Student: The target is a bacterial arsenate reductase: MSVTIYHNPRCSKSRAALQLLKENGIECEVVEYLKSPPSAERLDAIIRLLGMEPRALMRKNEAPYKTENLADQSLSREQLIAAMIKNPVLIERPIVFTETGATLGRPPENVLQTPGLHD

The starting binder is a nanobody: EVQLLESGGGLVQPGGSLRLSCAASGFTINAYGVSWVRQAPGKGPEWVSGIARGSDKIYYAASVKGRFTISRDNSKNTLYLQMNSLRAEDTAVYYCARIRISLSEKRSDPRGQGTLVTVSS

The predicted pose of the binder on its target:
Amino acid sequence: MSVTIYHNPRCSKSRAALQLLKENGIECEVVEYLKSPPSAERLDAIIRLLGMEPRALMRKNEAPYKTENLADQSLSREQLIAAMIKNPVLIERPIVFTETGATLGRPPENVLQTPGLHD
Amino acid sequence: EVQLLESGGGLVQPGGSLRLSCAASGFTINAYGVSWVRQAPGKGPEWVSGIARGSDKIYYAASVKGRFTISRDNSKNTLYLQMNSLRAEDTAVYYCARIRISLSEKRSDPRGQGTLVTVSS
Repeated sequence: MSVTIYHNPRCSKSRAALQLLKENGIECEVVEYLKSPPSAERLDAIIRLLGMEPRALMRKNEAPYKTENLADQSLSREQLIAAMIKNPVLIERPIVFTETGATLGRPPENVLQTPGLHD
Repeated sequence: EVQLLESGGGLVQPGGSLRLSCAASGFTINAYGVSWVRQAPGKGPEWVSGIARGSDKIYYAASVKGRFTISRDNSKNTLYLQMNSLRAEDTAVYYCARIRISLSEKRSDPRGQGTLVTVSS
């Protein structure tokens, strides 16, 4: 089982979550999703593991949220996910996930709830 | 072989207190991040509190912060959870758990049976 963190080094909560993982001896793959965005399939799976709707994962204060009219309730799940792949700045961070679960690190301590981190 | 043995659960009224213990054997408790995790009837596991390996850095879930205190006695190889101001929503089976250090293919699975805490009037 692997642990992955979708990380933005410029985000304090993302740095705190990564530090928490290190302090607990958790080896994880660090993915800078702004440089290497996931596939639509991968992001869809992560959102399902988070138990969220796609729009709930979006950073609504980012320009693409307004310019692409992402508040429009007629947009499909696929369109919302595609918008996040096109504009990765929309993706709330940090996200920590395993094969069996995911958490959003807000507050950063939530990442310790990620399924699969304990024996 | 690694073993974890939870104890100290019981029936308590709201506002009451309990102290849980977790005796570890087969490994040095300070060499790992260690946690309390609870599972309420019909719900998935919920992380409660943890101590980072080899350190005194302590973390709590928002739902228990200020009411629960985690501690570790390395000389007894034992983890504790002091639970104060207990509420009905704290009713669960409580497990201690070791945080995995390696993501290798093999897992150690040192799960105990847990200790039941019931908070009811």

Where is the site?

Tutor: It combines the target's N-terminus, the helix and loop from Leu20 to Ile26, helical Glu109, Leu112 and Gln113, and the tail from Gly116 to Asp119. Numbering is sequential along each chain, without an antibody scheme. All structures and outcomes here are computed predictions, not laboratory measurements.

Student: What does Ile101Pro do in the binder's CDR3?

Tutor: It underperforms the start in silico. Neither version is placed reliably on the target, so contacts cannot explain why. The start remains the parent, the best design so far, on which each swap is made.

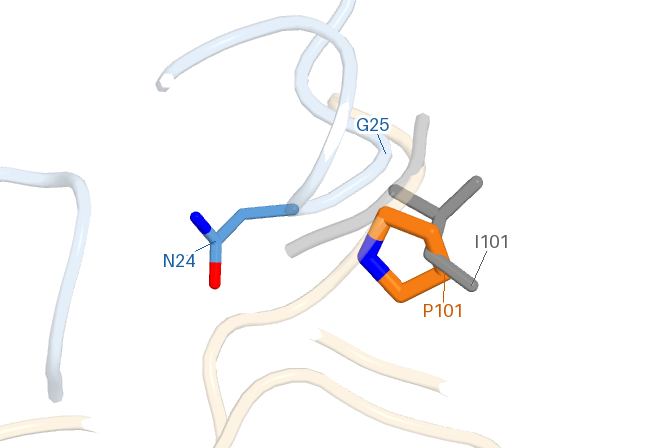
Ile101Pro is shown with the old side chain gray, the new one orange, and target Asn24 and Gly25 blue. Dashes in these pictures mark polar contacts in a single prediction; the text follows the consensus of the predictions, so the two can differ.

Student: And Ile99Ser, in the same loop?

Tutor: That swap is expected to hurt, and is dropped. It trades a hydrophobic side chain for a small polar one, but neither structure is certain enough to identify a lost contact.

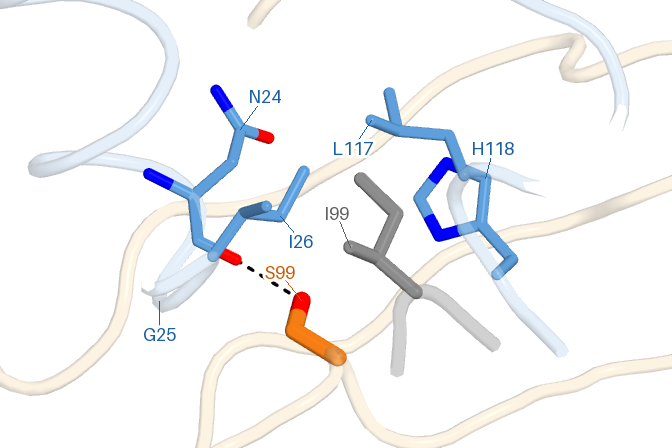
Ile99Ser is shown with target Ile26, Leu117 and His118.

Student: What about Gly33Leu in CDR1?

Tutor: It outperforms the parent in silico and replaces it. The nanobody now has a credible placement, with Leu33 against target Asn24, Leu112 and His118. Leucine probably fills space that glycine leaves empty, offering a nonpolar surface to the target's leucine and histidine ring.

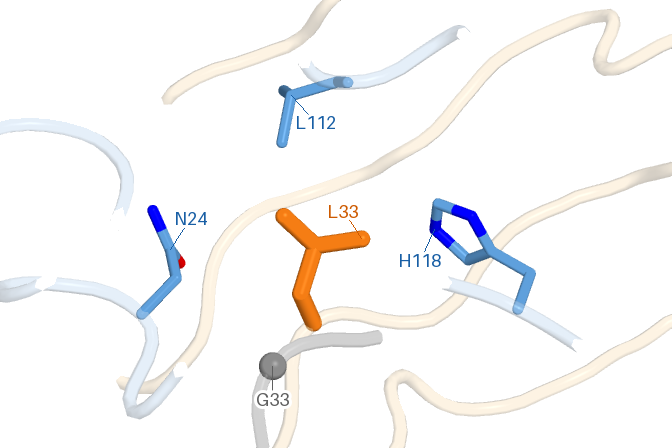
Gly33Leu is shown with target Asn24, Leu112 and His118.

Student: How does nearby Ala31Glu fare?

Tutor: It comes out level, so alanine stays. Neither residue keeps a contact with the target. A salt bridge appears elsewhere, between binder Lys57 and target Glu23, without an overall gain.

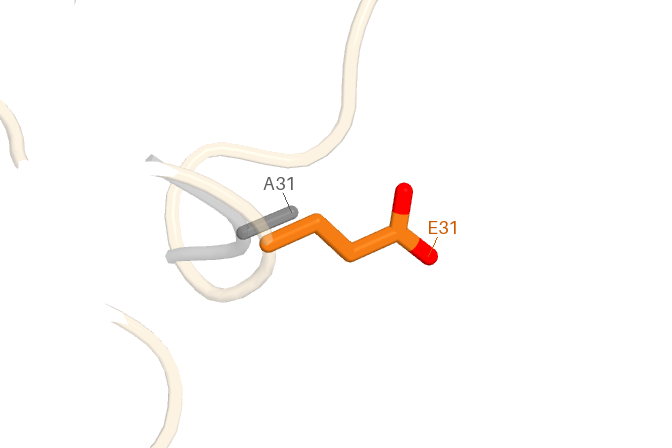
Ala31Glu is shown with no target residue close enough to draw.

Student: What happens with Ser35Tyr in CDR1?

Tutor: It underperforms in silico. Ser35 rests against target His118 and hydrogen-bonds to it, whereas the tyrosine variant has no dependable placement. Tyrosine also has a hydroxyl, but its ring may be too large for this spot.

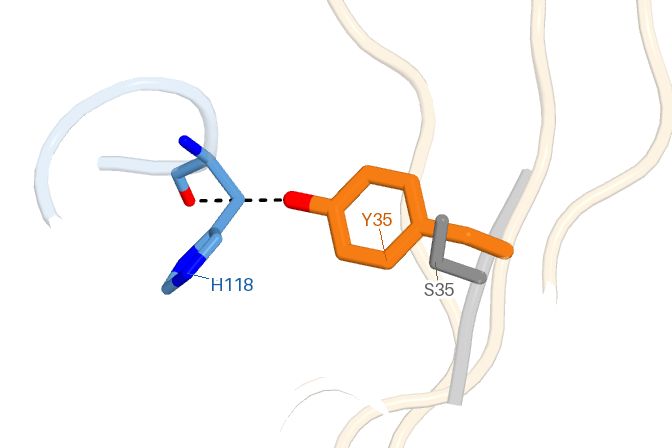
Ser35Tyr is shown with target His118.

Student: And Arg53Ala in CDR2?

Tutor: This is expected to hurt badly. Arg53 hydrogen-bonds to the backbone of target Glu23 and lies against Asn24. Alanine lacks both the reach and the side-chain donors, which may be why the modelled complex becomes uncertain.

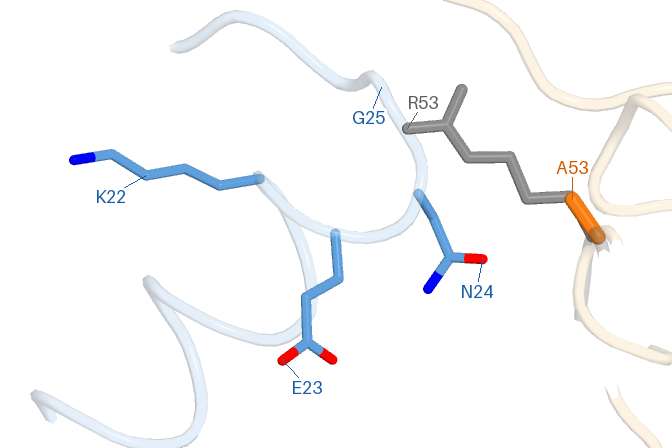
Arg53Ala is laid onto the parent's pose, beside target Glu23 and Asn24.

Student: What does Ser35His give?

Tutor: It underperforms by a wide margin in silico. Serine's hydrogen bond to target His118 gives way to an unreliable placement. Histidine and tyrosine can both form hydrogen bonds, so their bulk is the likelier problem.

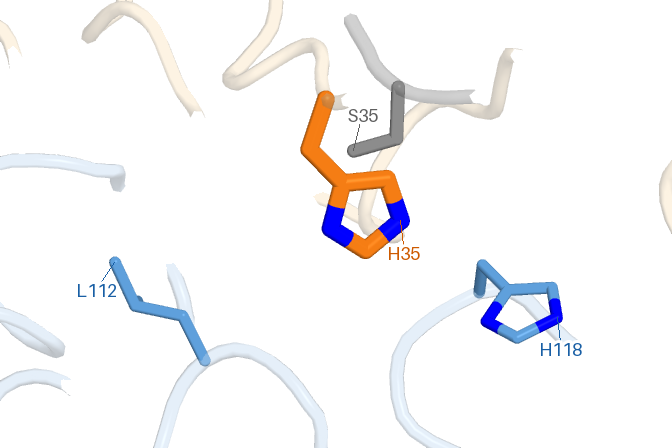
Ser35His is shown with target Leu112 and His118.

Student: How about Leu103Ile in CDR3?

Tutor: The prediction hardly moves, and leucine is retained. It only grazes target Met1, Ser2, Val3 and Glu27, while isoleucine settles against Ser2 and Glu27 and hydrogen-bonds to the latter through its backbone. The Lys57 bridge appears, and binder Ser108 bonds to the backbone of target Asp119. More contacts need not mean a better design.

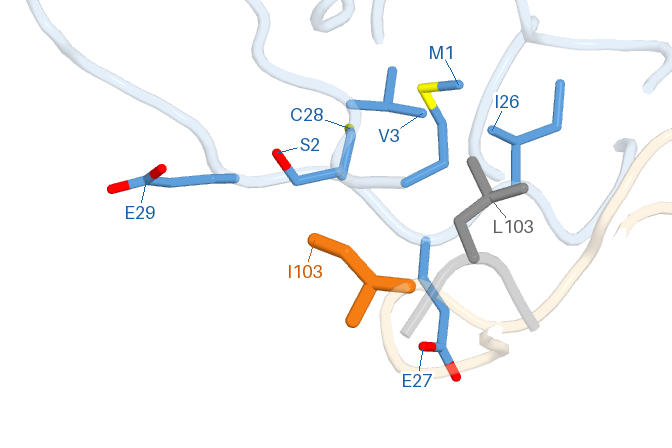
Leu103Ile is shown with target Met1, Ser2, Val3 and Glu27.

Student: And next door, Ser104Ile?

Tutor: It roughly ties with the parent and is not kept. Neither side chain engages the target steadily, so the added hydrophobic surface seems to find no partner.

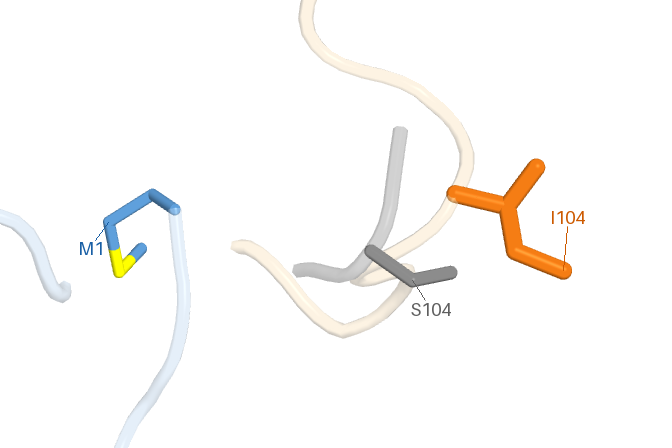
Ser104Ile is shown with target Met1.

Student: What does Arg53Tyr do?

Tutor: In silico, it underperforms severely. Arginine's contacts with target Glu23 and Asn24 give way to an uncertain complex. Size alone seems insufficient: a rigid ring probably cannot present a donor to the backbone as flexible arginine does.

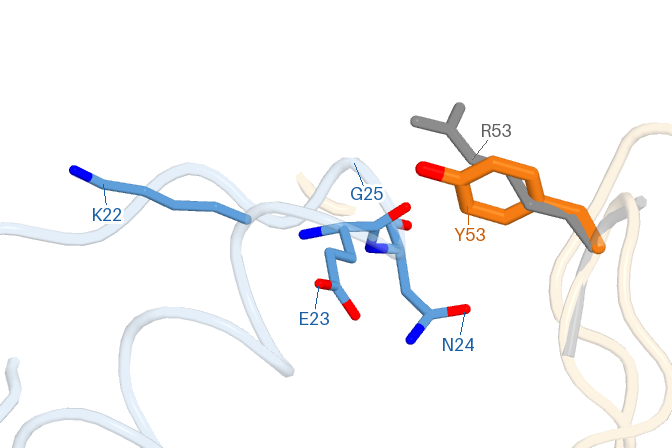
Arg53Tyr is laid onto the parent's pose, near target Lys22 through Gly25.

Student: What about Ser108Tyr in CDR3?

Tutor: It is expected to hurt greatly. Serine merely brushes target Asp119, yet with tyrosine the nanobody has no convincing placement. That light contact explains little; the ring might crowd the target's tail or disturb CDR3.

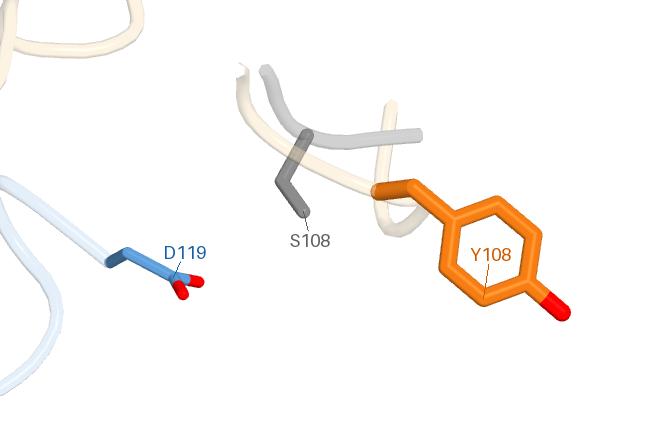
Ser108Tyr is laid onto the parent's pose, beside target Asp119.

Student: How does the round with Arg100Ser in CDR3 go?

Tutor: The variant heavily underperforms in silico. Arg100 lies against target Leu117, and their backbones share a hydrogen bond; with serine, the arrangement is unresolved. Serine could make the same backbone bond, so the long side chain probably supports the pairing, perhaps aided by its charge near the acidic tail.

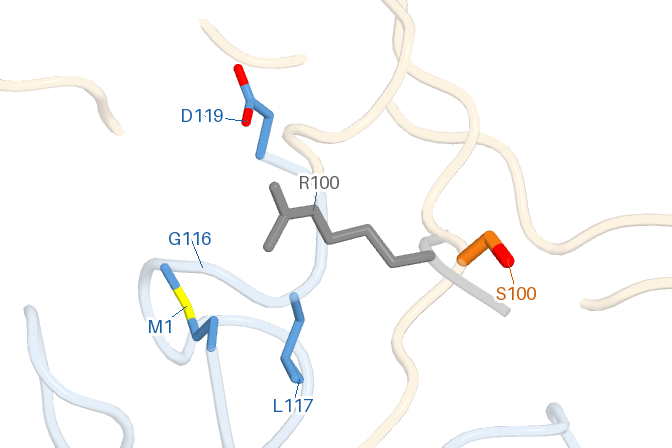
Arg100Ser is laid onto the parent's pose, with target Met1, Leu117 and Asp119.

Student: And Leu33His?

Tutor: Expect it to hurt considerably. Leucine's fit against target Asn24, Leu112 and His118 is replaced by a doubtful placement. Taken with glycine, the flat, polar histidine suggests that this position needs nonpolar bulk of a suitable shape.

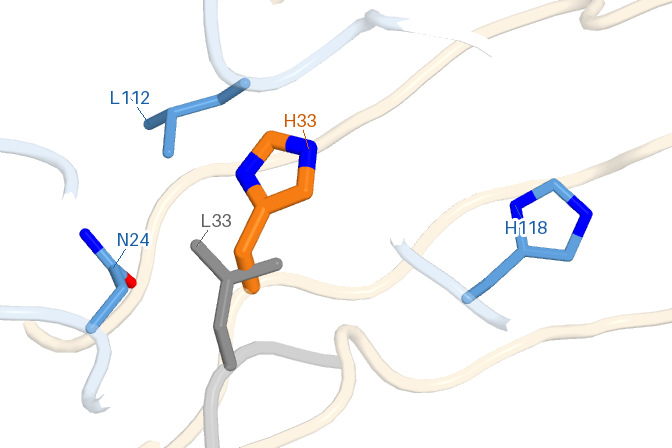
Leu33His is shown with target Asn24, Leu112 and His118.

Student: What comes of Arg53Pro?

Tutor: The parent far outperforms it in silico, and the variant cannot be placed with confidence. Proline cannot donate arginine's hydrogen bond to the target Glu23 backbone. It may also bend CDR2, but alanine and tyrosine fare similarly, so losing arginine is the simpler explanation.

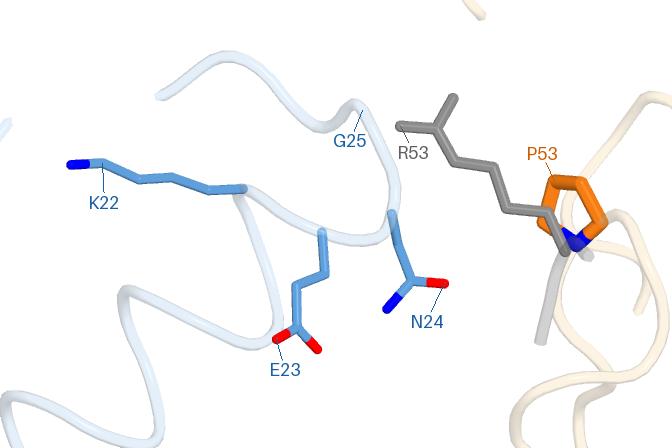
Arg53Pro is shown with target Lys22 through Gly25.

Student: How about Ile99Val?

Tutor: It is predicted to make little difference, so isoleucine stays. Both nestle against target Ile26, Leu117 and His118, suggesting that either branched hydrophobic residue suits this patch. The Lys57 bridge appears, while binder Arg100 stops leaning on target Leu117.

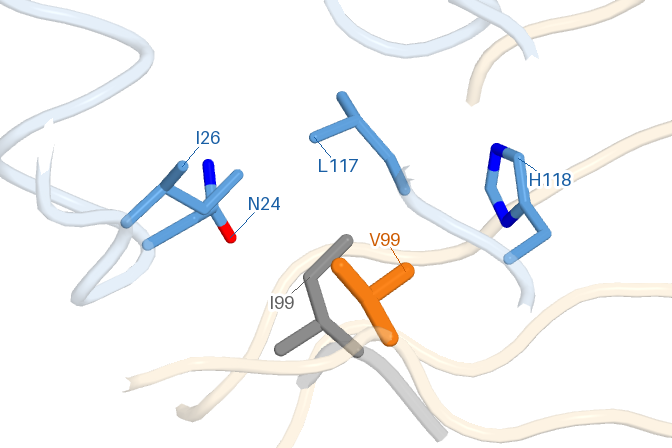
Ile99Val is shown with target Ile26, Leu117 and His118.

Student: What does Asp109Gly do in CDR3?

Tutor: It is expected to help, and joins Leu33 in the parent. Aspartate has no lasting target contact, while glycine lightly touches target Asp119. Binder Arg98 gains a backbone-to-backbone hydrogen bond with Asp119, and binder Lys57 and Lys65 form salt bridges with target Glu23 and Glu109, respectively. Removing a negative charge may ease repulsion from the tail, or glycine's flexibility may let the loop settle.

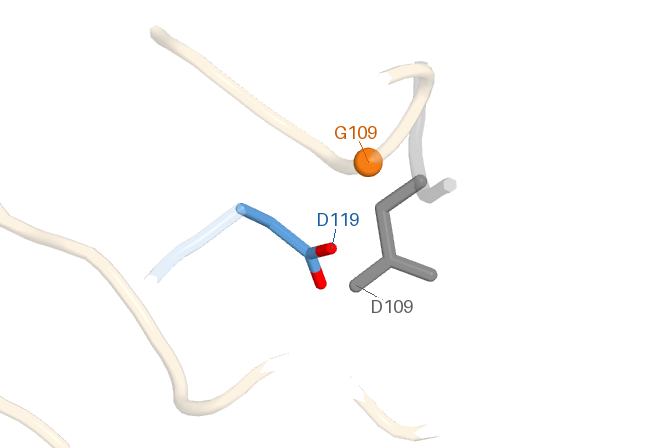
Asp109Gly is shown with target Asp119.

Student: And Lys57Gln in CDR2?

Tutor: It underperforms the new parent in silico. The salt bridge to target Glu23 dwindles to a glancing contact, and binder Lys65 loses its bridge too. Glutamine is polar but neutral, so the positive charge probably matters.

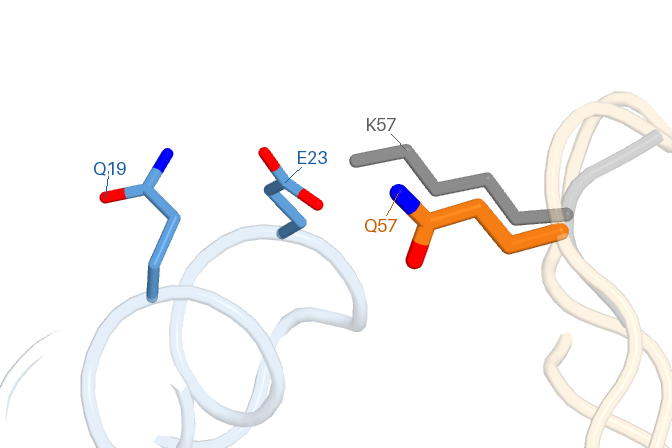
Lys57Gln is shown with target Gln19 and Glu23.

Student: What about Pro110His in CDR3?

Tutor: This swap is expected to hurt, so proline stays. Proline sits against target Asp119, whereas histidine holds no contact. Binder Val37 now meets target His118, but Ser35 loses its hold on that residue and Leu33 parts from target Leu112. Proline's rigidity may help keep the wider interface aligned.

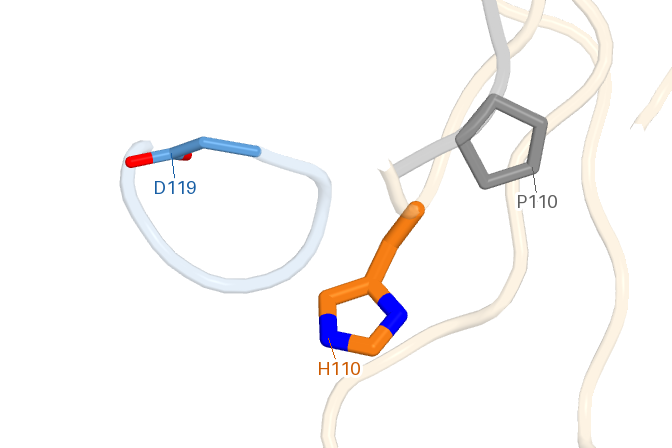
Pro110His is shown with target Asp119.

Student: How does Ile58Thr in CDR2 fare?

Tutor: It outperforms the parent in silico and is carried forward. Neither residue contacts the target steadily, but the neighbouring binder Tyr59 gains a hydrogen bond to target Asn24. The benefit is presumably indirect, perhaps through a small shift that positions the tyrosine.

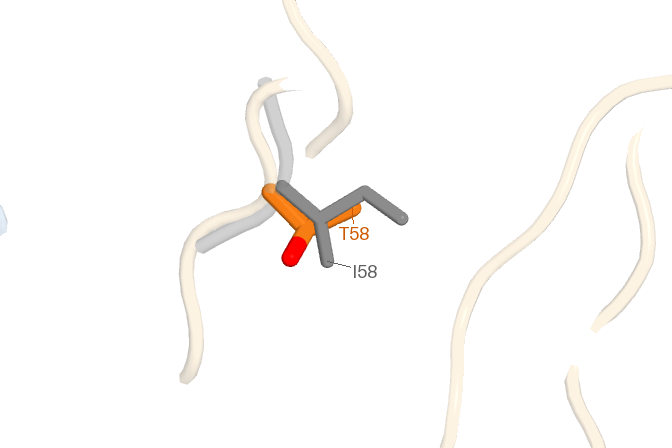
Ile58Thr is shown with no target residue near enough to draw.

Student: Which design ranks highest overall?

Tutor: The one carrying Gly33Leu, Ile58Thr and Asp109Gly: EVQLLESGGGLVQPGGSLRLSCAASGFTINAYLVSWVRQAPGKGPEWVSGIARGSDKTYYAASVKGRFTISRDNSKNTLYLQMNSLRAEDTAVYYCARIRISLSEKRSGPRGQGTLVTVSS

It far outperforms the start in silico, although confidence in its predicted interface is only moderate.

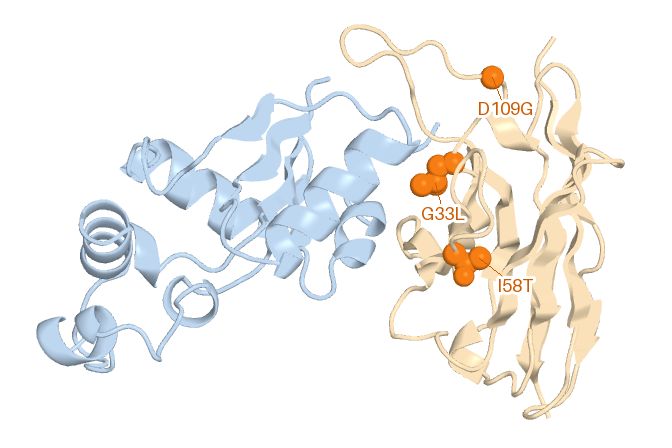
The whole final complex is shown with the target pale blue, the binder pale orange, and side chains that differ from the start as orange spheres.

Student: So what does this target want from a binder?

Tutor: The predictions favor a hydrophobic centre: leucine at binder position 33 against target Asn24 and Leu112, and isoleucine or valine at 99 against target Ile26, Leu117 and His118. Beside it, they favor a small serine at 35 to hydrogen-bond with His118.

Around that centre, they favor long, positive side chains. Binder Arg53 reaches the backbone of target Glu23, Arg100 lies along the tail, and Lys57, Lys65 and Arg98 pair with target Glu23, Glu109 and Asp119, respectively. Binder Trp47 and Tyr59 also cover target Leu112, though no swap tests them, Lys65 or Arg98.

In supporting roles, the predictions prefer binder Thr58, Gly109 and Pro110, while the swaps at 31, 103 and 104 change little. They argue against bulky rings at 35 and 108, polar replacements at 33 and 99, aspartate at 109 near the acidic tail, and giving up Arg53, Lys57 or Arg100.